# Reshaping a minibinder against a PilZ protein

The binder covered a surface where a helix of the target, bearing exposed hydrophobic side chains, lay beside several strands and their loops, with charged residues around the rim. The target was the type IV pilus assembly protein PilZ from Syntrophobotulus glycolicus, and the binder was a three-helix miniprotein of 68 residues. All structures and outcomes here were computed, and none was tested at the bench.

Target sequence: MTNEKRKSERMEYCAAIQCSKVISEGKVKSFDPPVEMKVKNIAPEGLCISALESFEVGSLLKFDMMLKDVWYKEITATIIWTIKNKNTYDYGLHMQYVTGRFGVQIIEMGRQVFKKV

Starting binder: SDFSEEDKQLILIQFLIQLANSVRSMTREEALRAIESRASTFKSEEDRRLFERAAREFLELLIREANQ

Predicted starting complex, target first:
Amino acid sequence: MTNEKRKSERMEYCAAIQCSKVISEGKVKSFDPPVEMKVKNIAPEGLCISALESFEVGSLLKFDMMLKDVWYKEITATIIWTIKNKNTYDYGLHMQYVTGRFGVQIIEMGRQVFKKV
Amino acid sequence: SDFSEEDKQLILIQFLIQLANSVRSMTREEALRAIESRASTFKSEEDRRLFERAAREFLELLIREANQ
């Protein structure tokens, strides 16, 4: 009972992201439905994920993340390193708007430049 | 084909991050060429001009910061 419940609760609280877009070199790849990727660890300025798909360093991912039963929506992060495993890829992601020197300015420029007339 | 407003925003964001990470290994001329090359992926001339203006403005900010 206890082991089964702990395993089930671990699966329920295990962080996963739902990635809907990848931007690389001026190209946009969209996923419908979104692709699920496992979160291996979380830090204040980034996270490490595991995915089946190959992406280039420098790619920007747009995703939603569930953490402790709360959805955090429309997160963007940049791949800053990758490790190829036998069947999967690990990616280090950096959340520019949290810790980058120009992070907020970059996000605001992106939102404002194409918005007008 | 044209990009959605969201896709245009994400393309600019990705490029500005890339530029910020690369500026110390590029000449100003190399950076300007990279801006023009990425802007050429937009079919709309207005979108190209908006992209180029924003990226050049950001490049000048990056250069000022590197020179302080």

The binder's first helix spanned the target's helix and strands, its second reached a loop at target Glu25, and its third ran from target Arg101 to Lys116. Each variant was made by mutating the running best, initially this starting binder.

## 1. E6L and E46K

Binder Glu6 and Glu46 formed salt bridges with target Lys62 and Lys116, respectively. The complex bearing E6L and E46K was predicted to be far looser than with the running best. Leu6 lay against target Val39 and Ile42, suggesting a shifted pose, and Lys46 found no steady partner.

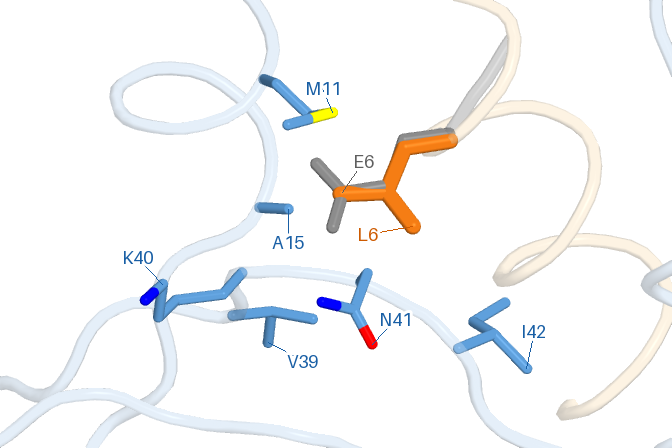
E6L near target Val39 and Ile42, with the old binder laid onto the new pose (old side chain gray, new orange, target blue). Only one of the repeated predictions is pictured each time, with dashes for its possible hydrogen bonds; some don't hold up in repeat predictions, and the text doesn't count them.

## 2. I11V, L12F, R38K and Q68D

In the binder's first helix, Ile11 touched target Gly26 and Val28, and Leu12 touched target Gly110, Val113 and Phe114. Arg38 paired with target Glu25, while terminal Gln68 had no lasting contact. On evaluation, this variant was predicted to bind far more weakly than the running best. No reliable pose emerged; resizing two packed side chains may have spoiled the fit.

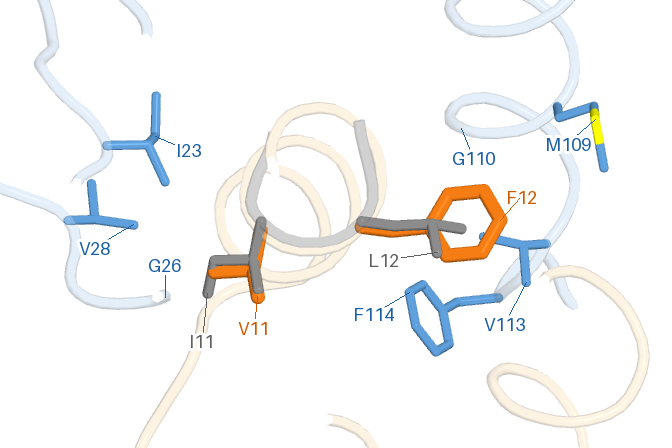
L12F and I11V near target Gly26, Val28, Gly110 and Phe114.

## 3. K8N and R38F

Lys8 rested on target Phe114, and Arg38 bridged from the second helix to target Glu25. Frankly, the modelled mutant looked like a large step backward. Its placement was uncertain, so contacts could not explain the loss.

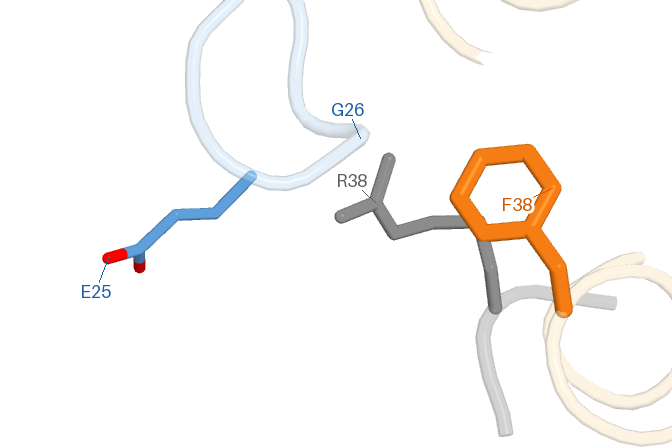
R38F beside target Glu25 and Gly26.

## 4. K8V, L12W, R38S and E65D

Lys8 and Leu12 shared target Phe114, while Arg38 and Glu65 paired with target Glu25 and Arg101. If these mutations went ahead, the running best was expected to remain much the better binder. The variant had no dependable pose. Tryptophan may have been too bulky against the target helix, though it was never tested alone.

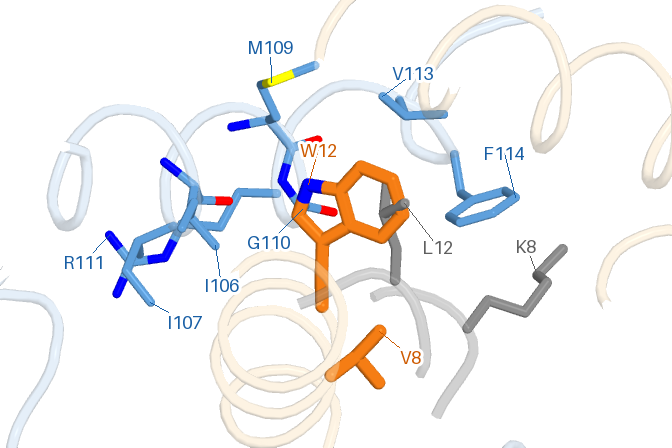
L12W and K8V laid onto the earlier pose, near target Gly110, Val113 and Phe114.

## 5. E6D, Q9N, L16Y and E65D

Glu6 and Glu65 paired with target Lys62 and Arg101, Gln9 hydrogen-bonded to the backbone of target Arg111, and Leu16 covered target Ile106 and Met109. This variant was a far worse predicted binder than the running best.

Asp6 switched to target Lys115, Asn9 added target Phe114, Tyr16 added target Gly110, and Asp65 kept its salt bridge. However, binder Ile13 lost target Leu60 and Ile106, so the new contacts may have come at the expense of central hydrophobic packing.

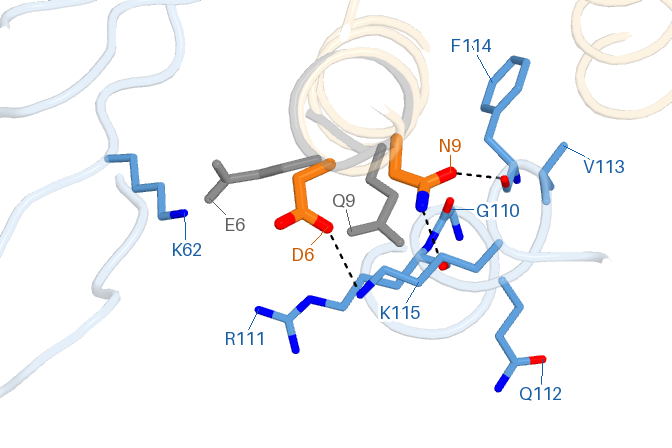
Q9N and E6D with target Lys62, Arg111, Phe114 and Lys115.

## 6. L10M, I11Q, T41G and F51Y

Leu10 sat on target Ile23, Ile11 on target Gly26 and Val28, and Phe51 on target Phe114; Thr41 grazed target Gly26. The computed effect on binding was strongly detrimental. No clear pose remained. Glutamine and tyrosine brought polar groups to nonpolar contacts, where shedding water was plausibly costly.

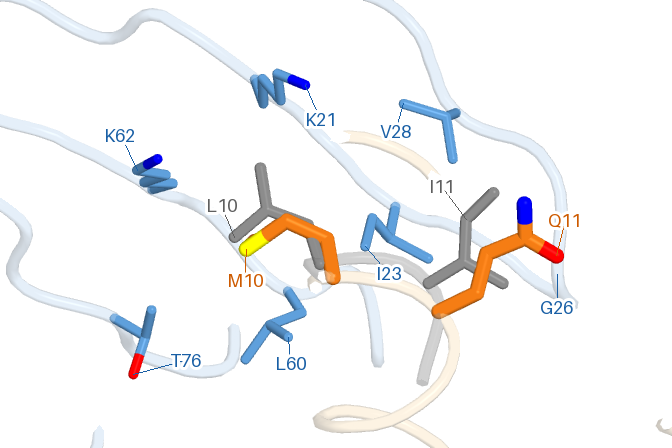
L10M and I11Q near target Ile23, Gly26 and Val28.

## 7. D7Q, Q9Y, Q18K and L61F

Asp7 formed a salt bridge with target Lys21, and Gln9 lay against target Gly110 and Arg111. Gln18 brushed target Glu25, and Leu61 met target Phe102. The modelled complex was much looser than with the running best. Its geometry was unresolved, leaving the lost charge and added aromatic bulk as possible causes.

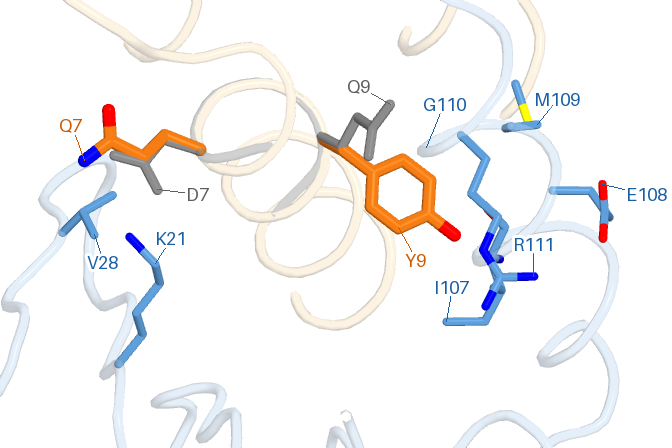
Q9Y and D7Q laid onto the earlier pose, near target Lys21, Gly110 and Arg111.

## 8. I13S, R38L, D47E and L50P

Ile13 nestled among target Leu60, Ile106, Ile107 and Gly110. Arg38 paired with target Glu25, and Asp47 and Leu50 flanked target Phe114. Once evaluated, this binder was expected to bind far more weakly than the running best. It could not be placed reliably. Serine probably left a hydrophobic gap, and proline may have disrupted the third helix.

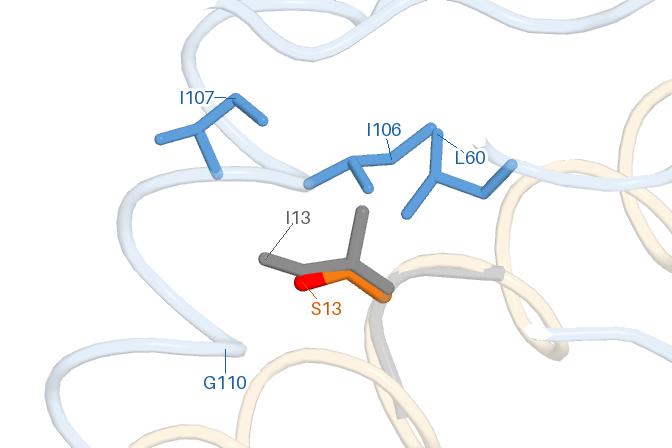
I13S laid onto the earlier pose, among target Leu60, Ile106, Ile107 and Gly110.

## 9. S25R and R38M

Binder Ser25, in a loop, had no steady contact, while Arg38 formed its salt bridge with target Glu25. In the prediction, this mutant looked like an improvement, and it became the running best.

Met38 lay against target Glu25 and Gly26, while binder Arg25 stayed unengaged. Gln14 gained a hydrogen bond to the backbone of target Glu25 and Phe3 reached target Val28, although Gln9 lost its bond to target Arg111 and Ile17 left target Gln96. The target loop may have fitted more snugly, but neither mutation was isolated.

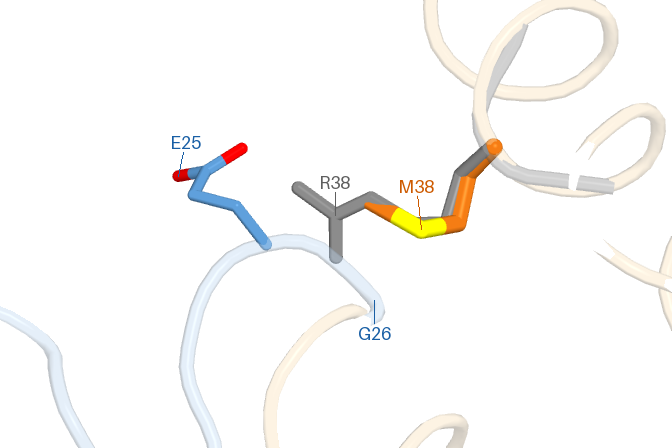
R38M beside target Glu25 and Gly26.

## 10. L10H, I11R, A54G and E65W

Leu10 and Ile11 covered target Ile23, Gly26 and Val28, Ala54 met target Val113, and Glu65 paired with target Arg101. Were these mutations adopted, the running best would be the better predicted binder by far. No trustworthy pose was found, perhaps because histidine and arginine suited the nonpolar strand patch poorly.

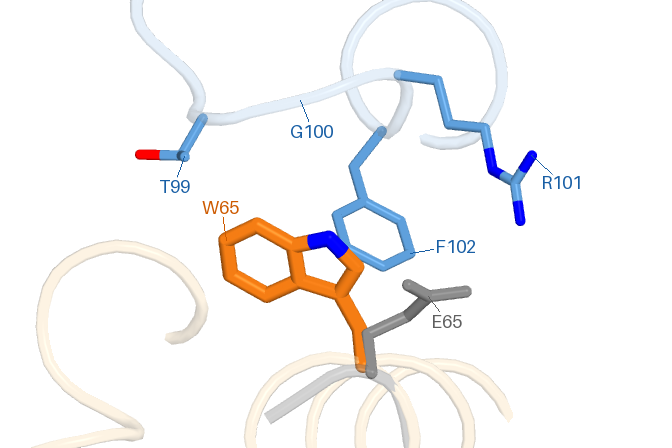
E65W laid onto the earlier pose, near target Arg101 and Phe102.

## 11. F3Q, E5L, L10I and L50V

Phe3, Leu10 and Leu50 touched target Val28, Ile23 and Phe114, respectively, and Glu5 skimmed the target's tail. Against this target, the variant was computed to be a much worse binder than the running best. Its pose was uncertain. Isoleucine and valine branch close to the backbone, so even these conservative swaps may have disturbed packing.

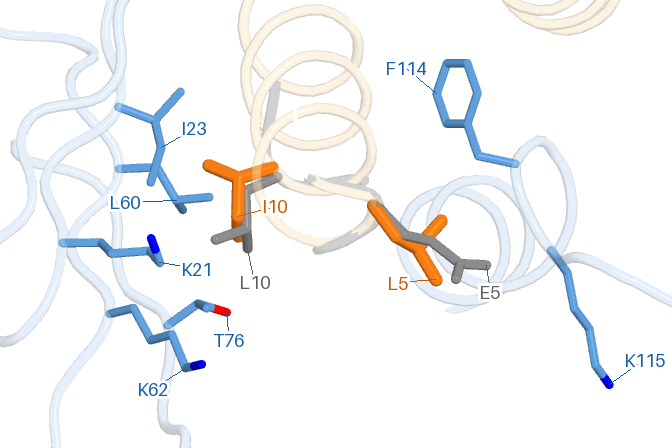
L10I and E5L laid onto the earlier pose, near target Ile23, Phe114 and Lys115.

## 12. A20E

Ala20, late in the first helix, only grazed target Val98. The predicted effect of A20E on binding was favorable, and it was carried forward. Glu20 reached target Phe102, while binder Ile17, Leu61 and Glu65 regained packing with target Gln96, Phe102 and Arg101; Phe58 lost target Gln105. No new salt bridge appeared, so the longer reach probably mattered more than the charge.

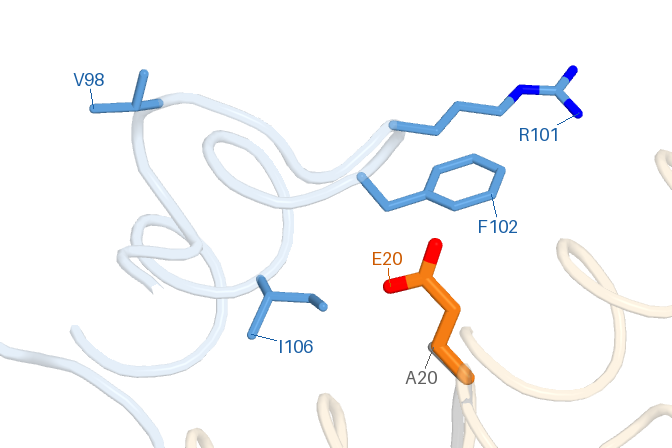
A20E with target Val98, Arg101, Phe102 and Ile106.

## 13. E6W and F58W

Glu6 lay against target Lys21 and Lys62, pairing with the latter, and Phe58 covered target Phe102, Ile106 and Met109. The complex bearing both tryptophans was predicted to be far looser than with the running best. It lacked a convincing pose; a lost salt bridge or crowding at the target helix could have been responsible.

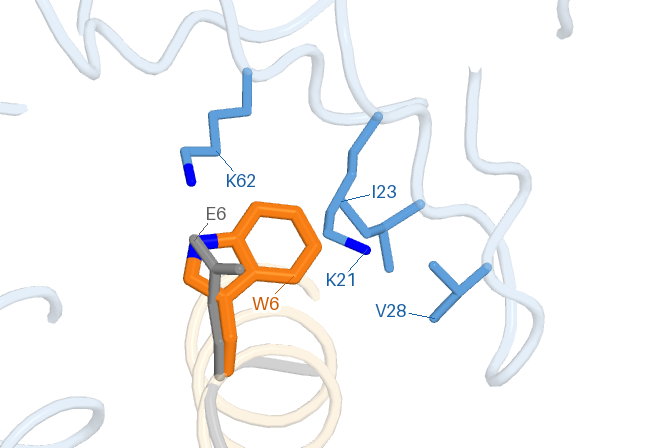
E6W laid onto the earlier pose, near target Lys21 and Lys62.

## 14. E46R

In the running best, Glu46 of the third helix had no steady target contact. When evaluated, the E46R binder was predicted to bind about as strongly, and the mutation was not kept. Arg46 merely brushed target residues Phe114 to Val117, probably too loosely for its charge to matter.

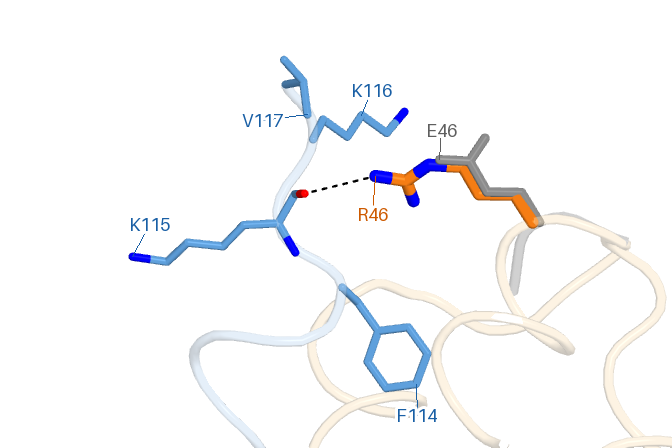
E46R near target Phe114, Lys115, Lys116 and Val117.

## 15. L61E and E65A

Leu61 and Glu65, late in the third helix, both touched target Phe102, and Glu65 also paired with target Arg101. The modelled mutant looked like a wash and was set aside. Glu61 hydrogen-bonded to target Gln105, which binder Phe58 now touched too, and Ala65 still met target Phe102. These gains may have offset the lost salt bridge and leucine packing.

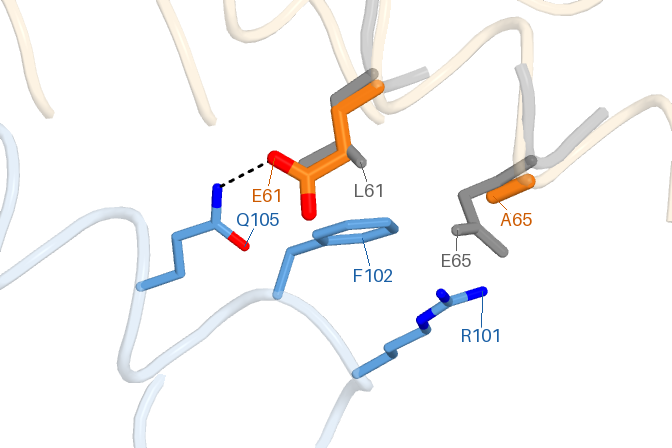
E65A and L61E with target Arg101, Phe102 and Gln105.

## 16. I11Y

Ile11 rested on target Gly26 and Val28. If I11Y went ahead, the running best was expected to be much the stronger binder. This mutation alone left the pose unresolved, suggesting that a large ring with a polar tip could not replace a compact aliphatic side chain here.

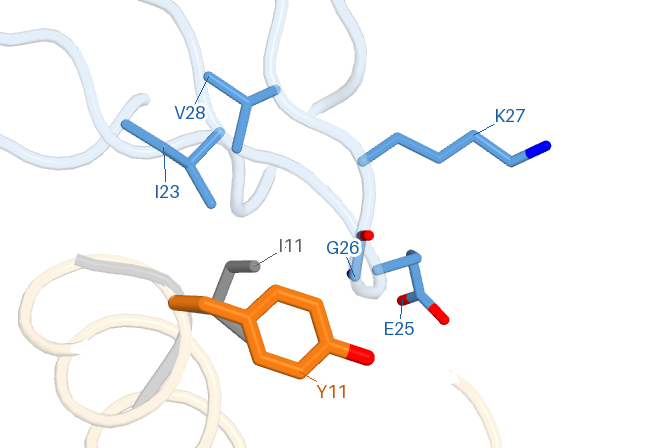
I11Y laid onto the earlier pose, near target Gly26 and Val28.

## 17. K8L, Q9Y, I11T and A54Y

Lys8, Gln9 and Ala54 lined the target stretch from Gly110 to Phe114, while Ile11 covered target Gly26 and Val28. The variant was a far poorer predicted binder than the running best. No firm placement emerged. The tyrosines may have crowded the target helix, and threonine offered less hydrophobic surface than isoleucine.

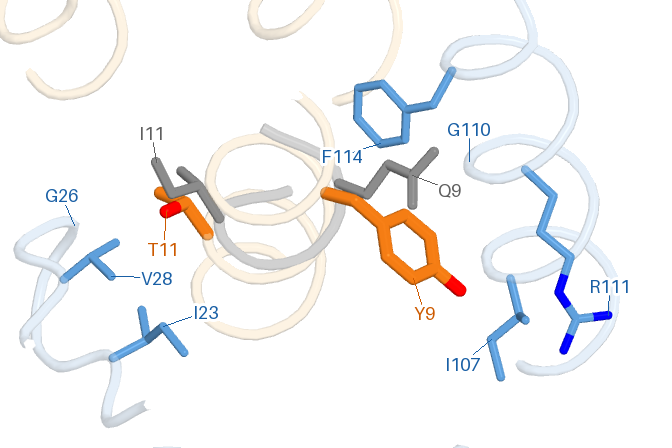
Q9Y and I11T near target Gly26, Val28, Gly110 and Arg111.

## 18. A34K, T41V, L61E and E65A

Ala34 and Thr41, in the binder's second helix, had no steady contacts. Leu61 and Glu65 touched target Phe102, with Glu65 bridging to target Arg101. The computed effect on binding was favorable, and this variant became the running best.

Glu61 again bonded to target Gln105, and Ala65 met target Phe102. Since that pair alone had been neutral, the gain presumably involved A34K, T41V or both. The contacts did not explain it: Lys34 stayed unengaged, and Val41 only grazed target Gly26, which binder Met38 had left.

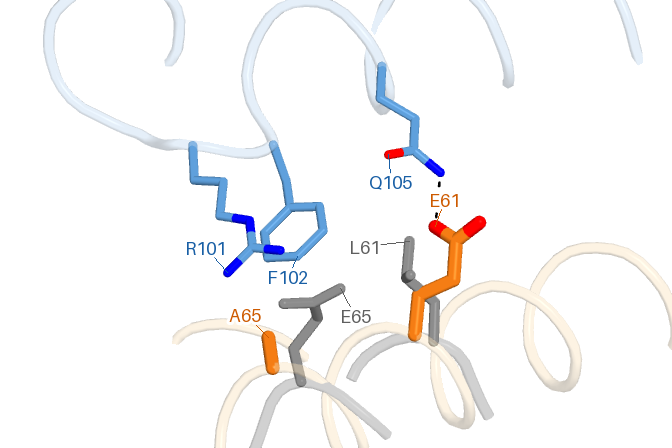
E65A and L61E beside target Arg101, Phe102 and Gln105.

## 19. Q9E and M38R

Gln9 lay against target Gly110 and Arg111, and Met38 against target Glu25. The complex bearing Q9E and M38R was predicted to be looser than with the running best.

Glu9 kept the same neighbors, and Arg38 restored the salt bridge to target Glu25. However, Gln14 lost its bond to the backbone of target Glu25, and Gln18 traded target Gly58 for Glu25. The salt bridge may not have repaid these shifts, or a charge at binder position 9 may have been costly.

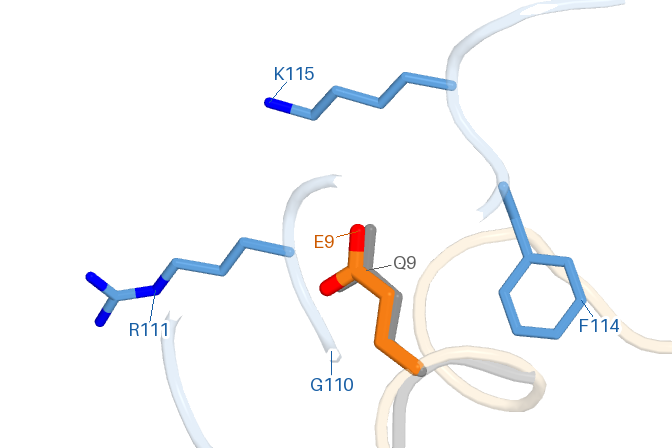
Q9E near target Gly110, Arg111, Phe114 and Lys115.

## What this target wants from a binder

The overall best was variant 18, carrying A20E, S25R, A34K, R38M, T41V, L61E and E65A. It had a confidently modelled interface and was predicted to bind far better than the starting binder.

Final binder: SDFSEEDKQLILIQFLIQLENSVRRMTREEALRKIESMASVFKSEEDRRLFERAAREFLEELIRAANQ

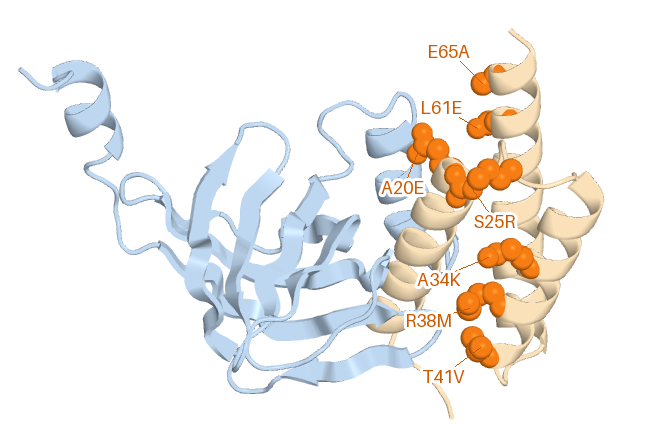
The final complex, with the target pale blue, the binder pale orange and side chains that differ from the start as orange spheres.

The predictions favored preserving the hydrophobic center. Aliphatic Leu10 and Ile11 covered target Ile23 and Val28, while Leu12, Ile13, Leu16, small Ala54 and aromatic Phe58 fitted the target helix. Binder Phe42, Leu50 and Phe51 gathered around target Phe114. Nearby, acidic Glu6 and Asp7 met target lysines, and Gln14 and Gln18 hydrogen-bonded to the target backbone.

Predicted gains came at the margins. Glutamate at binder position 20, reaching target Phe102, was the only mutation shown to help alone. Met38 and Val41 were favored in company with other mutations, and salt bridges from binder positions 38, 46 and 65 appeared dispensable.

The predictions disfavored tyrosine at binder position 11 and, more broadly, variants that put bulkier, polar or helix-breaking residues into the packed center. Most of those carried several mutations, so the broader warning was firmer for the combinations than for any one substitution.